The starting design is a 66-residue minibinder that lays its second helix across the target, the UPF0102 protein KKF03_03970 from a Patescibacteria bacterium.

Target: MNVPRESNLANSKKQKSPAPHMQVGMDGEAVALEYIRLLGYKLYAQNVRLGHNEIDIIAFDPENRILVFIEVKSLKKSFGDYSPLANFTHFKKKKLFRAVRKWVAKNEYEEGYRVDLICVVGGKVSEHFKAITFE

Starting design: ETRAELEEALAEDIRIAERLRARIERLERGGPPGMSPEERRRRIAQSRAHLAMVRQFIAMTRRELQ

The binder's M53, F57 and M60 gather around the target's F97, with hydrogen bonds and salt bridges on either side. All structures and binding outcomes here are computed, not measured. Each step mutates the parent, the best design so far, and only a variant that ranks higher replaces it.

What do A49->V, M53->L and R63->M do together? A49 grazes the target's Y113, M53 rests against its F97, Y113, R114 and V115, and R63 forms a salt bridge with its E135.

Prediction: The variant ranks far lower, with no reliable placement on the target. Branched side chains may fit poorly near the target's Y113, but no single mutation can be blamed.

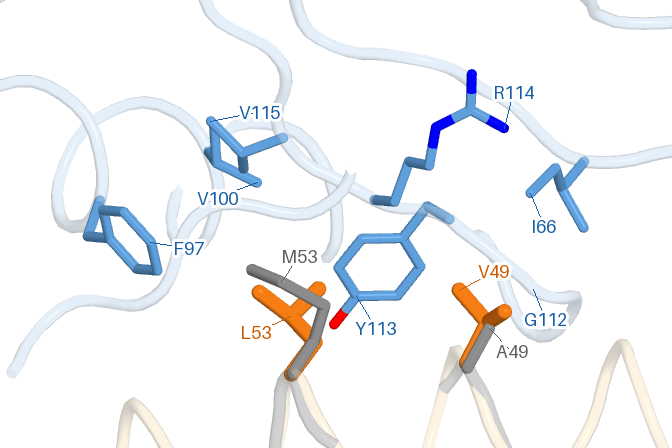
M53->L and A49->V on the parent's pose, with old side chains gray, new ones orange and target residues, including F97 and Y113, blue. Dashes in these pictures mark polar contacts in a single prediction; a bond that most other predictions lack is treated as absent in the text.

What happens with E64->V alone? E64 lies against the target's K94 and pairs with its R98.

Prediction: Binding is predicted to be severely impaired, and the model settles on no pose. Valine removes a negative charge that probably helps hold the helix to these basic residues.

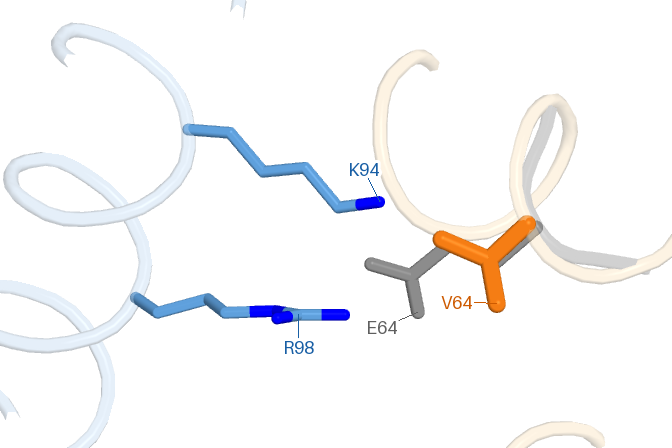
E64->V on the parent's pose, beside target K94 and R98.

How do Q46->R and R63->E fare? Q46 hydrogen-bonds to the backbone of the target's R65, and R63 pairs with its E135.

Prediction: The design is less likely to bind, by the model, and its position is uncertain. Arginine may be unwelcome near the target's positive R65, though either mutation could be responsible.

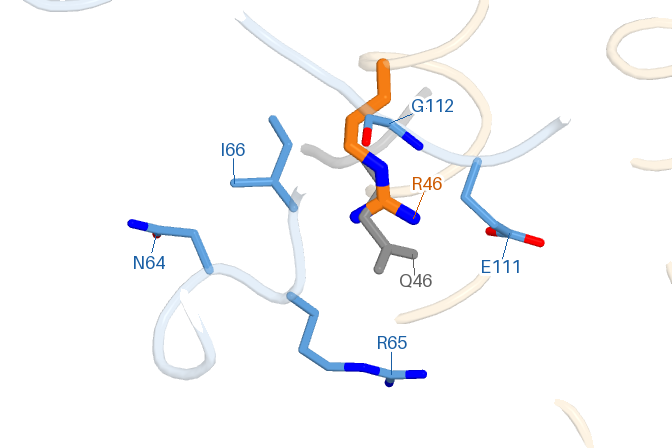
Q46->R near target N64, R65 and E111.

What follows from R42->Q with F57->D? R42 touches the target's like-charged R65, while F57 nestles among its F97, V100, R101 and Y113.

Prediction: Predicted affinity is much lower, and no clear pose emerges. The likely cause is trading an aromatic ring for a charge that is costly to bury.

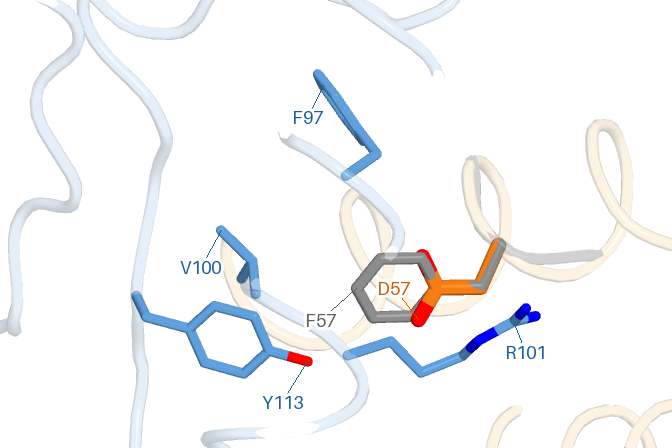
F57->D on the parent's pose, among target F97, V100, R101 and Y113.

What does M60->Y do by itself? M60 sits against the target's K94, F97, R98 and F134.

Prediction: This step ranks lower and leaves the pose in doubt. A broad, rigid ring may not fit where flexible methionine does.

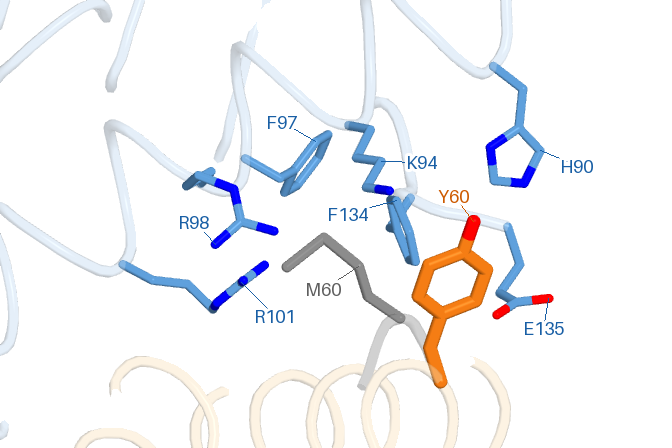
M60->Y with target K94, F97, R98 and F134.

What about R63->Y and E64->Q? R63 pairs with the target's E135, and E64 meets its K94 and R98.

Prediction: The variant is predicted to bind far worse and cannot be placed reliably. Glutamine keeps glutamate's size without its charge, which again suggests that charge matters, although tyrosine may contribute.

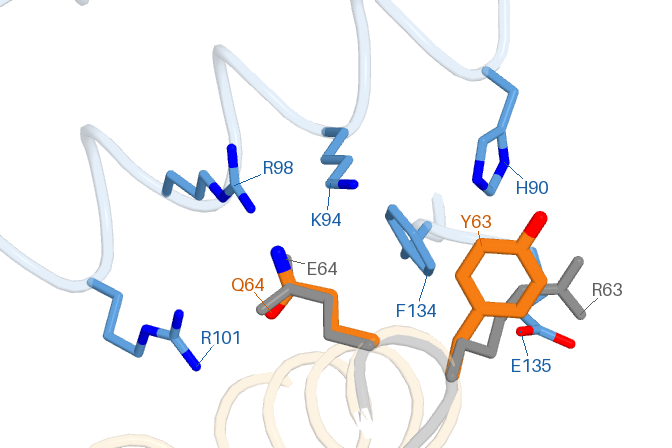
E64->Q and R63->Y on the parent's pose, near target K94, R98 and E135.

How does the design respond to R42->M and Q56->R? R42 contacts the target's R65; Q56 touches its F97 and T133 and hydrogen-bonds to its F134 backbone.

Prediction: It ranks much lower, with no dependable pose. The longer arginine might disrupt that backbone bond, but its effect is not isolated.

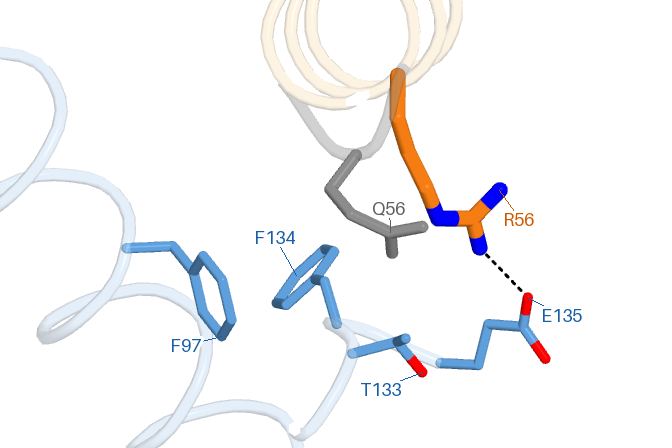
Q56->R beside target F97, T133, F134 and E135.

What comes of A49->T with M60->E? A49 brushes the target's Y113, and M60 lies among its K94, F97, R98 and F134.

Prediction: The pair is predicted to impair binding heavily, leaving the placement unresolved. Despite the positive charges nearby, glutamate probably suits the target's aromatic rings poorly.

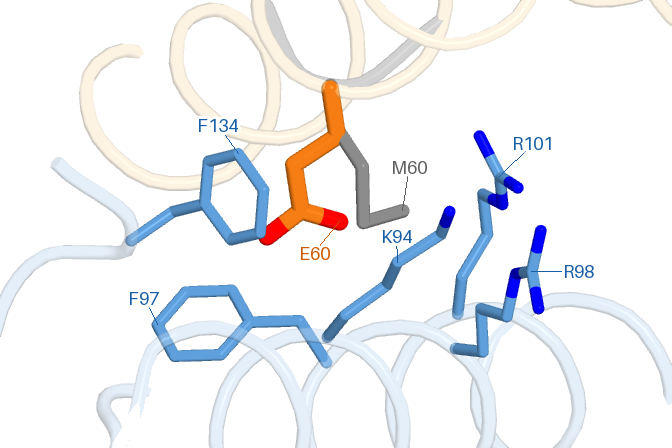
M60->E on the parent's pose, with target K94, F97, R98 and F134.

Where do V54->I and F57->R lead? V54 just reaches the target's Y113, while F57 contacts its F97, V100, R101 and Y113.

Prediction: Binding is far less likely, by the model, which finds no convincing pose. Arginine would bring charge into a largely nonpolar site beside the target's R101, a plausible but unisolated cause.

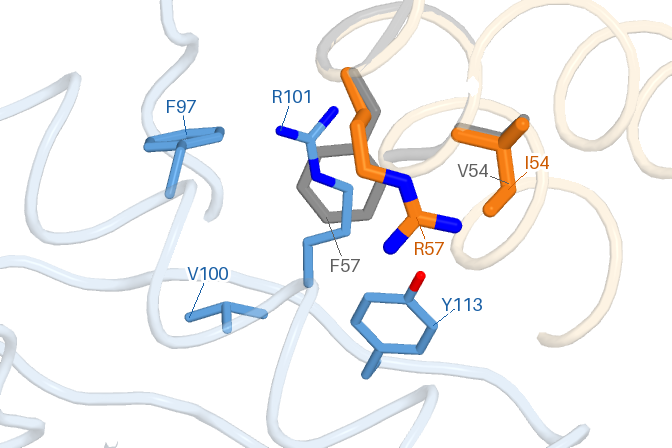
F57->R and V54->I on the parent's pose, near target F97, R101 and Y113.

What is the effect of Q46->L, A49->F and M60->A? Q46 bonds to the target's R65 backbone, A49 skims its Y113, and M60 covers its K94, F97, R98 and F134.

Prediction: Predicted affinity falls steeply, and the pose is undetermined. Leucine's side chain cannot hydrogen-bond, phenylalanine may crowd the interface, and alanine may leave a gap.

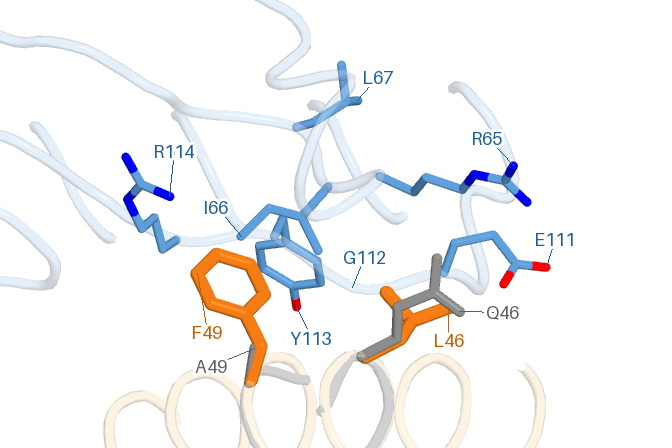
Q46->L and A49->F on the parent's pose, near target R65 and Y113.

What do E1->K and E64->Y change? E1, at the binder's tip, lightly touches the target's R98 and R101; E64 engages its K94 and R98.

Prediction: This variant ranks far below the parent and has no trustworthy pose. Both mutations remove an acid near a basic patch, probably weakening the attraction.

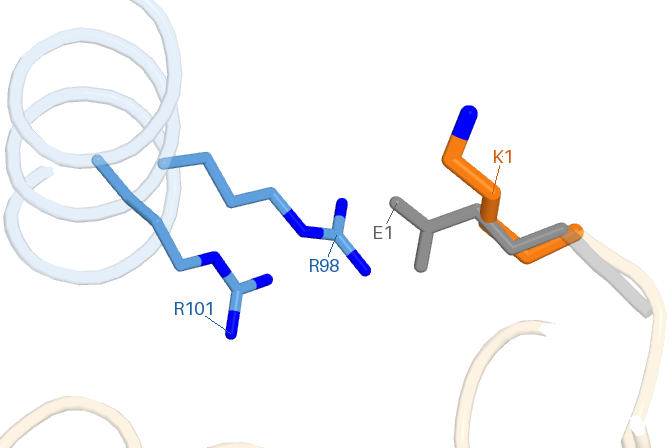
E1->K on the parent's pose, beside target R98 and R101.

What does A9->L do? A9 is on the binder's first helix and has no consistent contact with the target.

Prediction: The mutation is predicted to improve binding and is carried forward. L9 leans on the target's R98 and R101, and the pose shifts. The binder's E12 and I16 now reach the target's A105, and binder E1 meets target R98. Meanwhile, binder M53 leaves target R114 and V115, and binder Q56 leaves target F97. Engaging the first helix seems to outweigh those losses.

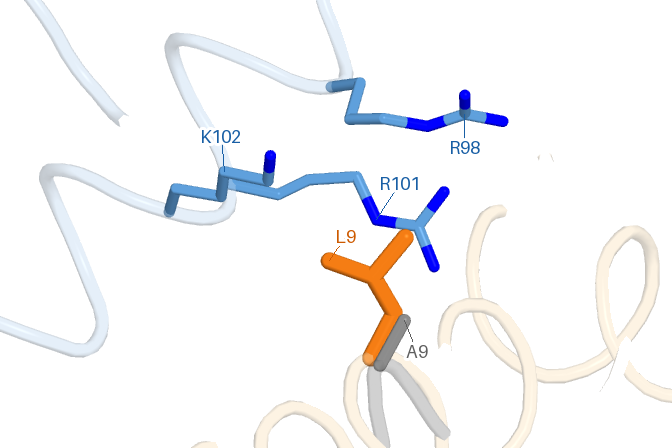
A9->L near target R98, R101 and K102, with the old binder laid onto the new pose.

How do R63->E and E64->D affect this parent? Here R63 has no lasting target contact, and E64 pairs with the target's K94.

Prediction: The variant is predicted to bind better and becomes the parent. E63 hydrogen-bonds to the target's H90, touches its F134 and forms a salt bridge with its K94, while D64 pairs with its K94 and R98. The pose shifts again, restoring the lost contacts of binder M53 and Q56 but parting binder E1 from target R98 and binder E12 from target A105. The neighbouring acids probably complement the basic patch. R63->E ranks lower alongside Q46->R on the earlier parent, so context appears to matter.

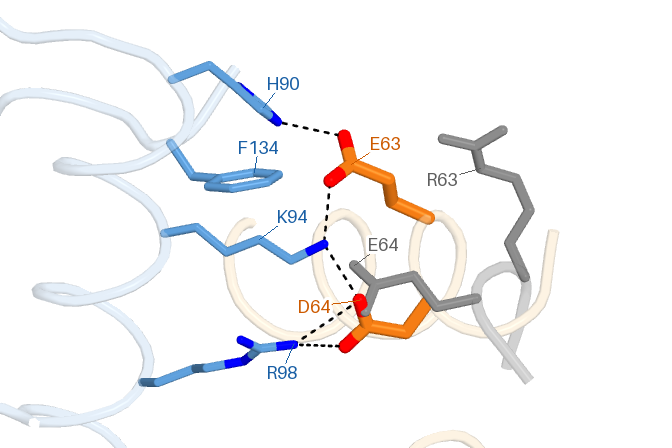
E64->D and R63->E with target H90, K94, R98 and F134.

What results from M53->V, M60->R and E63->P? M53 and M60 flank the target's F97, and E63 engages its H90, K94 and F134.

Prediction: The design ranks much lower, without a settled pose. Valine shortens a central side chain, arginine adds positive charge near the target's K94, and proline removes an acid and may distort the helix. Any could contribute.

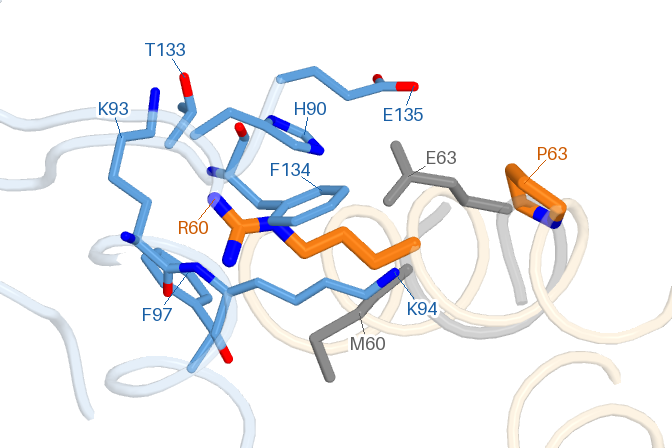
M60->R and E63->P on the parent's pose, near target H90, K94 and F97.

How do A45->V, Q56->N and M60->L turn out? A45 has no regular contact. Q56 touches the target's F97, T133 and F134 and bonds to its F134 and E135 backbone, while M60 meets its K94, F97, R98 and F134.

Prediction: Predicted affinity is higher, and all three mutations are kept. V45 reaches the target's N64, N56 retains its predecessor's contacts except the bond to target E135, and L60 keeps methionine's neighbours. Binder E63 also settles against target K94. Added packing around a preserved centre may explain the gain, which belongs to the set.

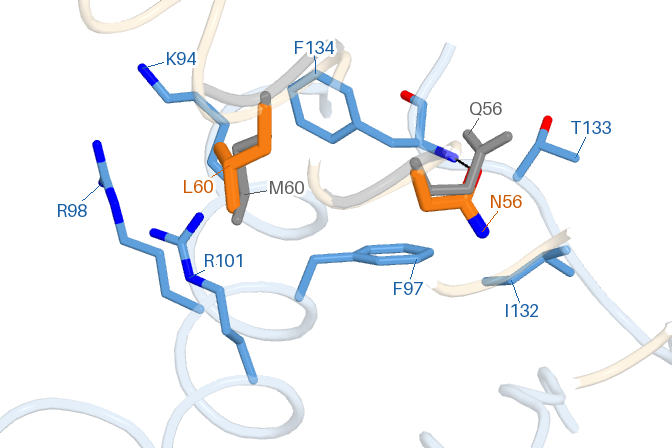
M60->L and Q56->N with target K94, F97, T133 and F134.

What happens with L9->I, R42->N and F57->A? L9 now only grazes the target's R101, R42 lies against its N64 and R65, and F57 sits among its F97, V100, R101 and Y113.

Prediction: This step is predicted to impair binding greatly, so the parent stays. I9 and N42 make no persistent contact, and A57 scarcely reaches the target's R101. Binder H50 gains packing against target E111 and G112, but binder V45, N56 and E63 lose theirs against target N64, F97 and H90, respectively. Losing the central ring is the likeliest cause, though it is not tested alone.

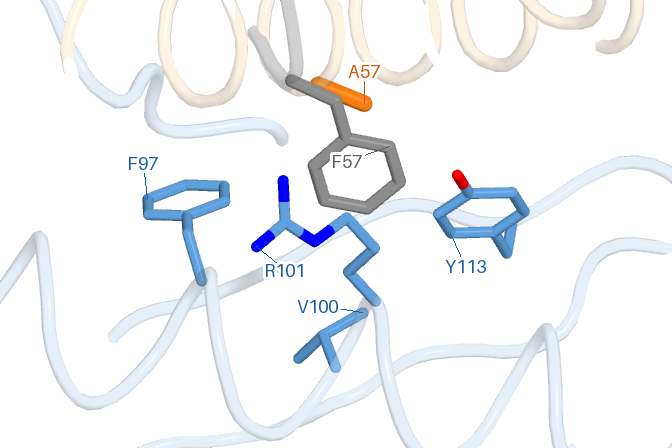
F57->A among target F97, V100, R101 and Y113.

The best design carries A9->L, A45->V, Q56->N, M60->L, R63->E and E64->D. It ranks far above the start, and its interface is predicted with confidence.

Final design: ETRAELEELLAEDIRIAERLRARIERLERGGPPGMSPEERRRRIVQSRAHLAMVRNFIALTREDLQ

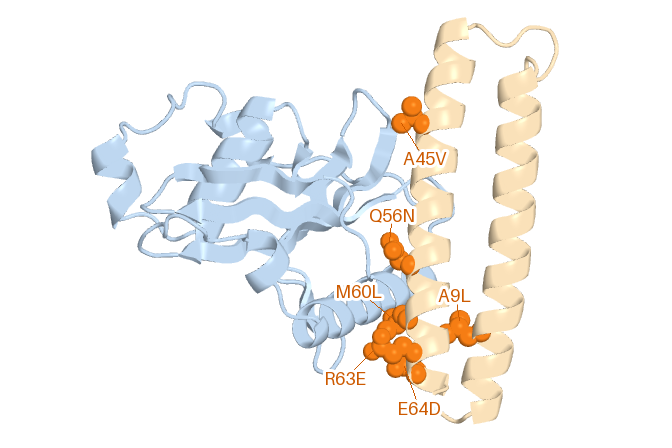
The final complex, with the target pale blue, the binder pale orange and side chains that differ from the start as orange spheres.

What does this target want from a binder? The predictions favor a helix with a nonpolar centre around the target's F97: methionine at binder position 53, phenylalanine at 57, and leucine or methionine at 60. They favor acids at 63 and 64, facing the target's H90, K94 and R98. The binder's polar Q46, H50 and N56 hydrogen-bond to the target's backbone, and binder T61 to target R101. At the edges, leucine at 9 is favored when introduced, though its contact later fades, and valine at 45 adds packing.

The predictions argue against tyrosine at 60 and against losing the acid at 64. With less certainty, because these mutations come in combinations, they also disfavor charged or tiny side chains at 57 and 60, branched ones at 53, arginine at 56, proline at 63, and replacing Q46 or enlarging A49.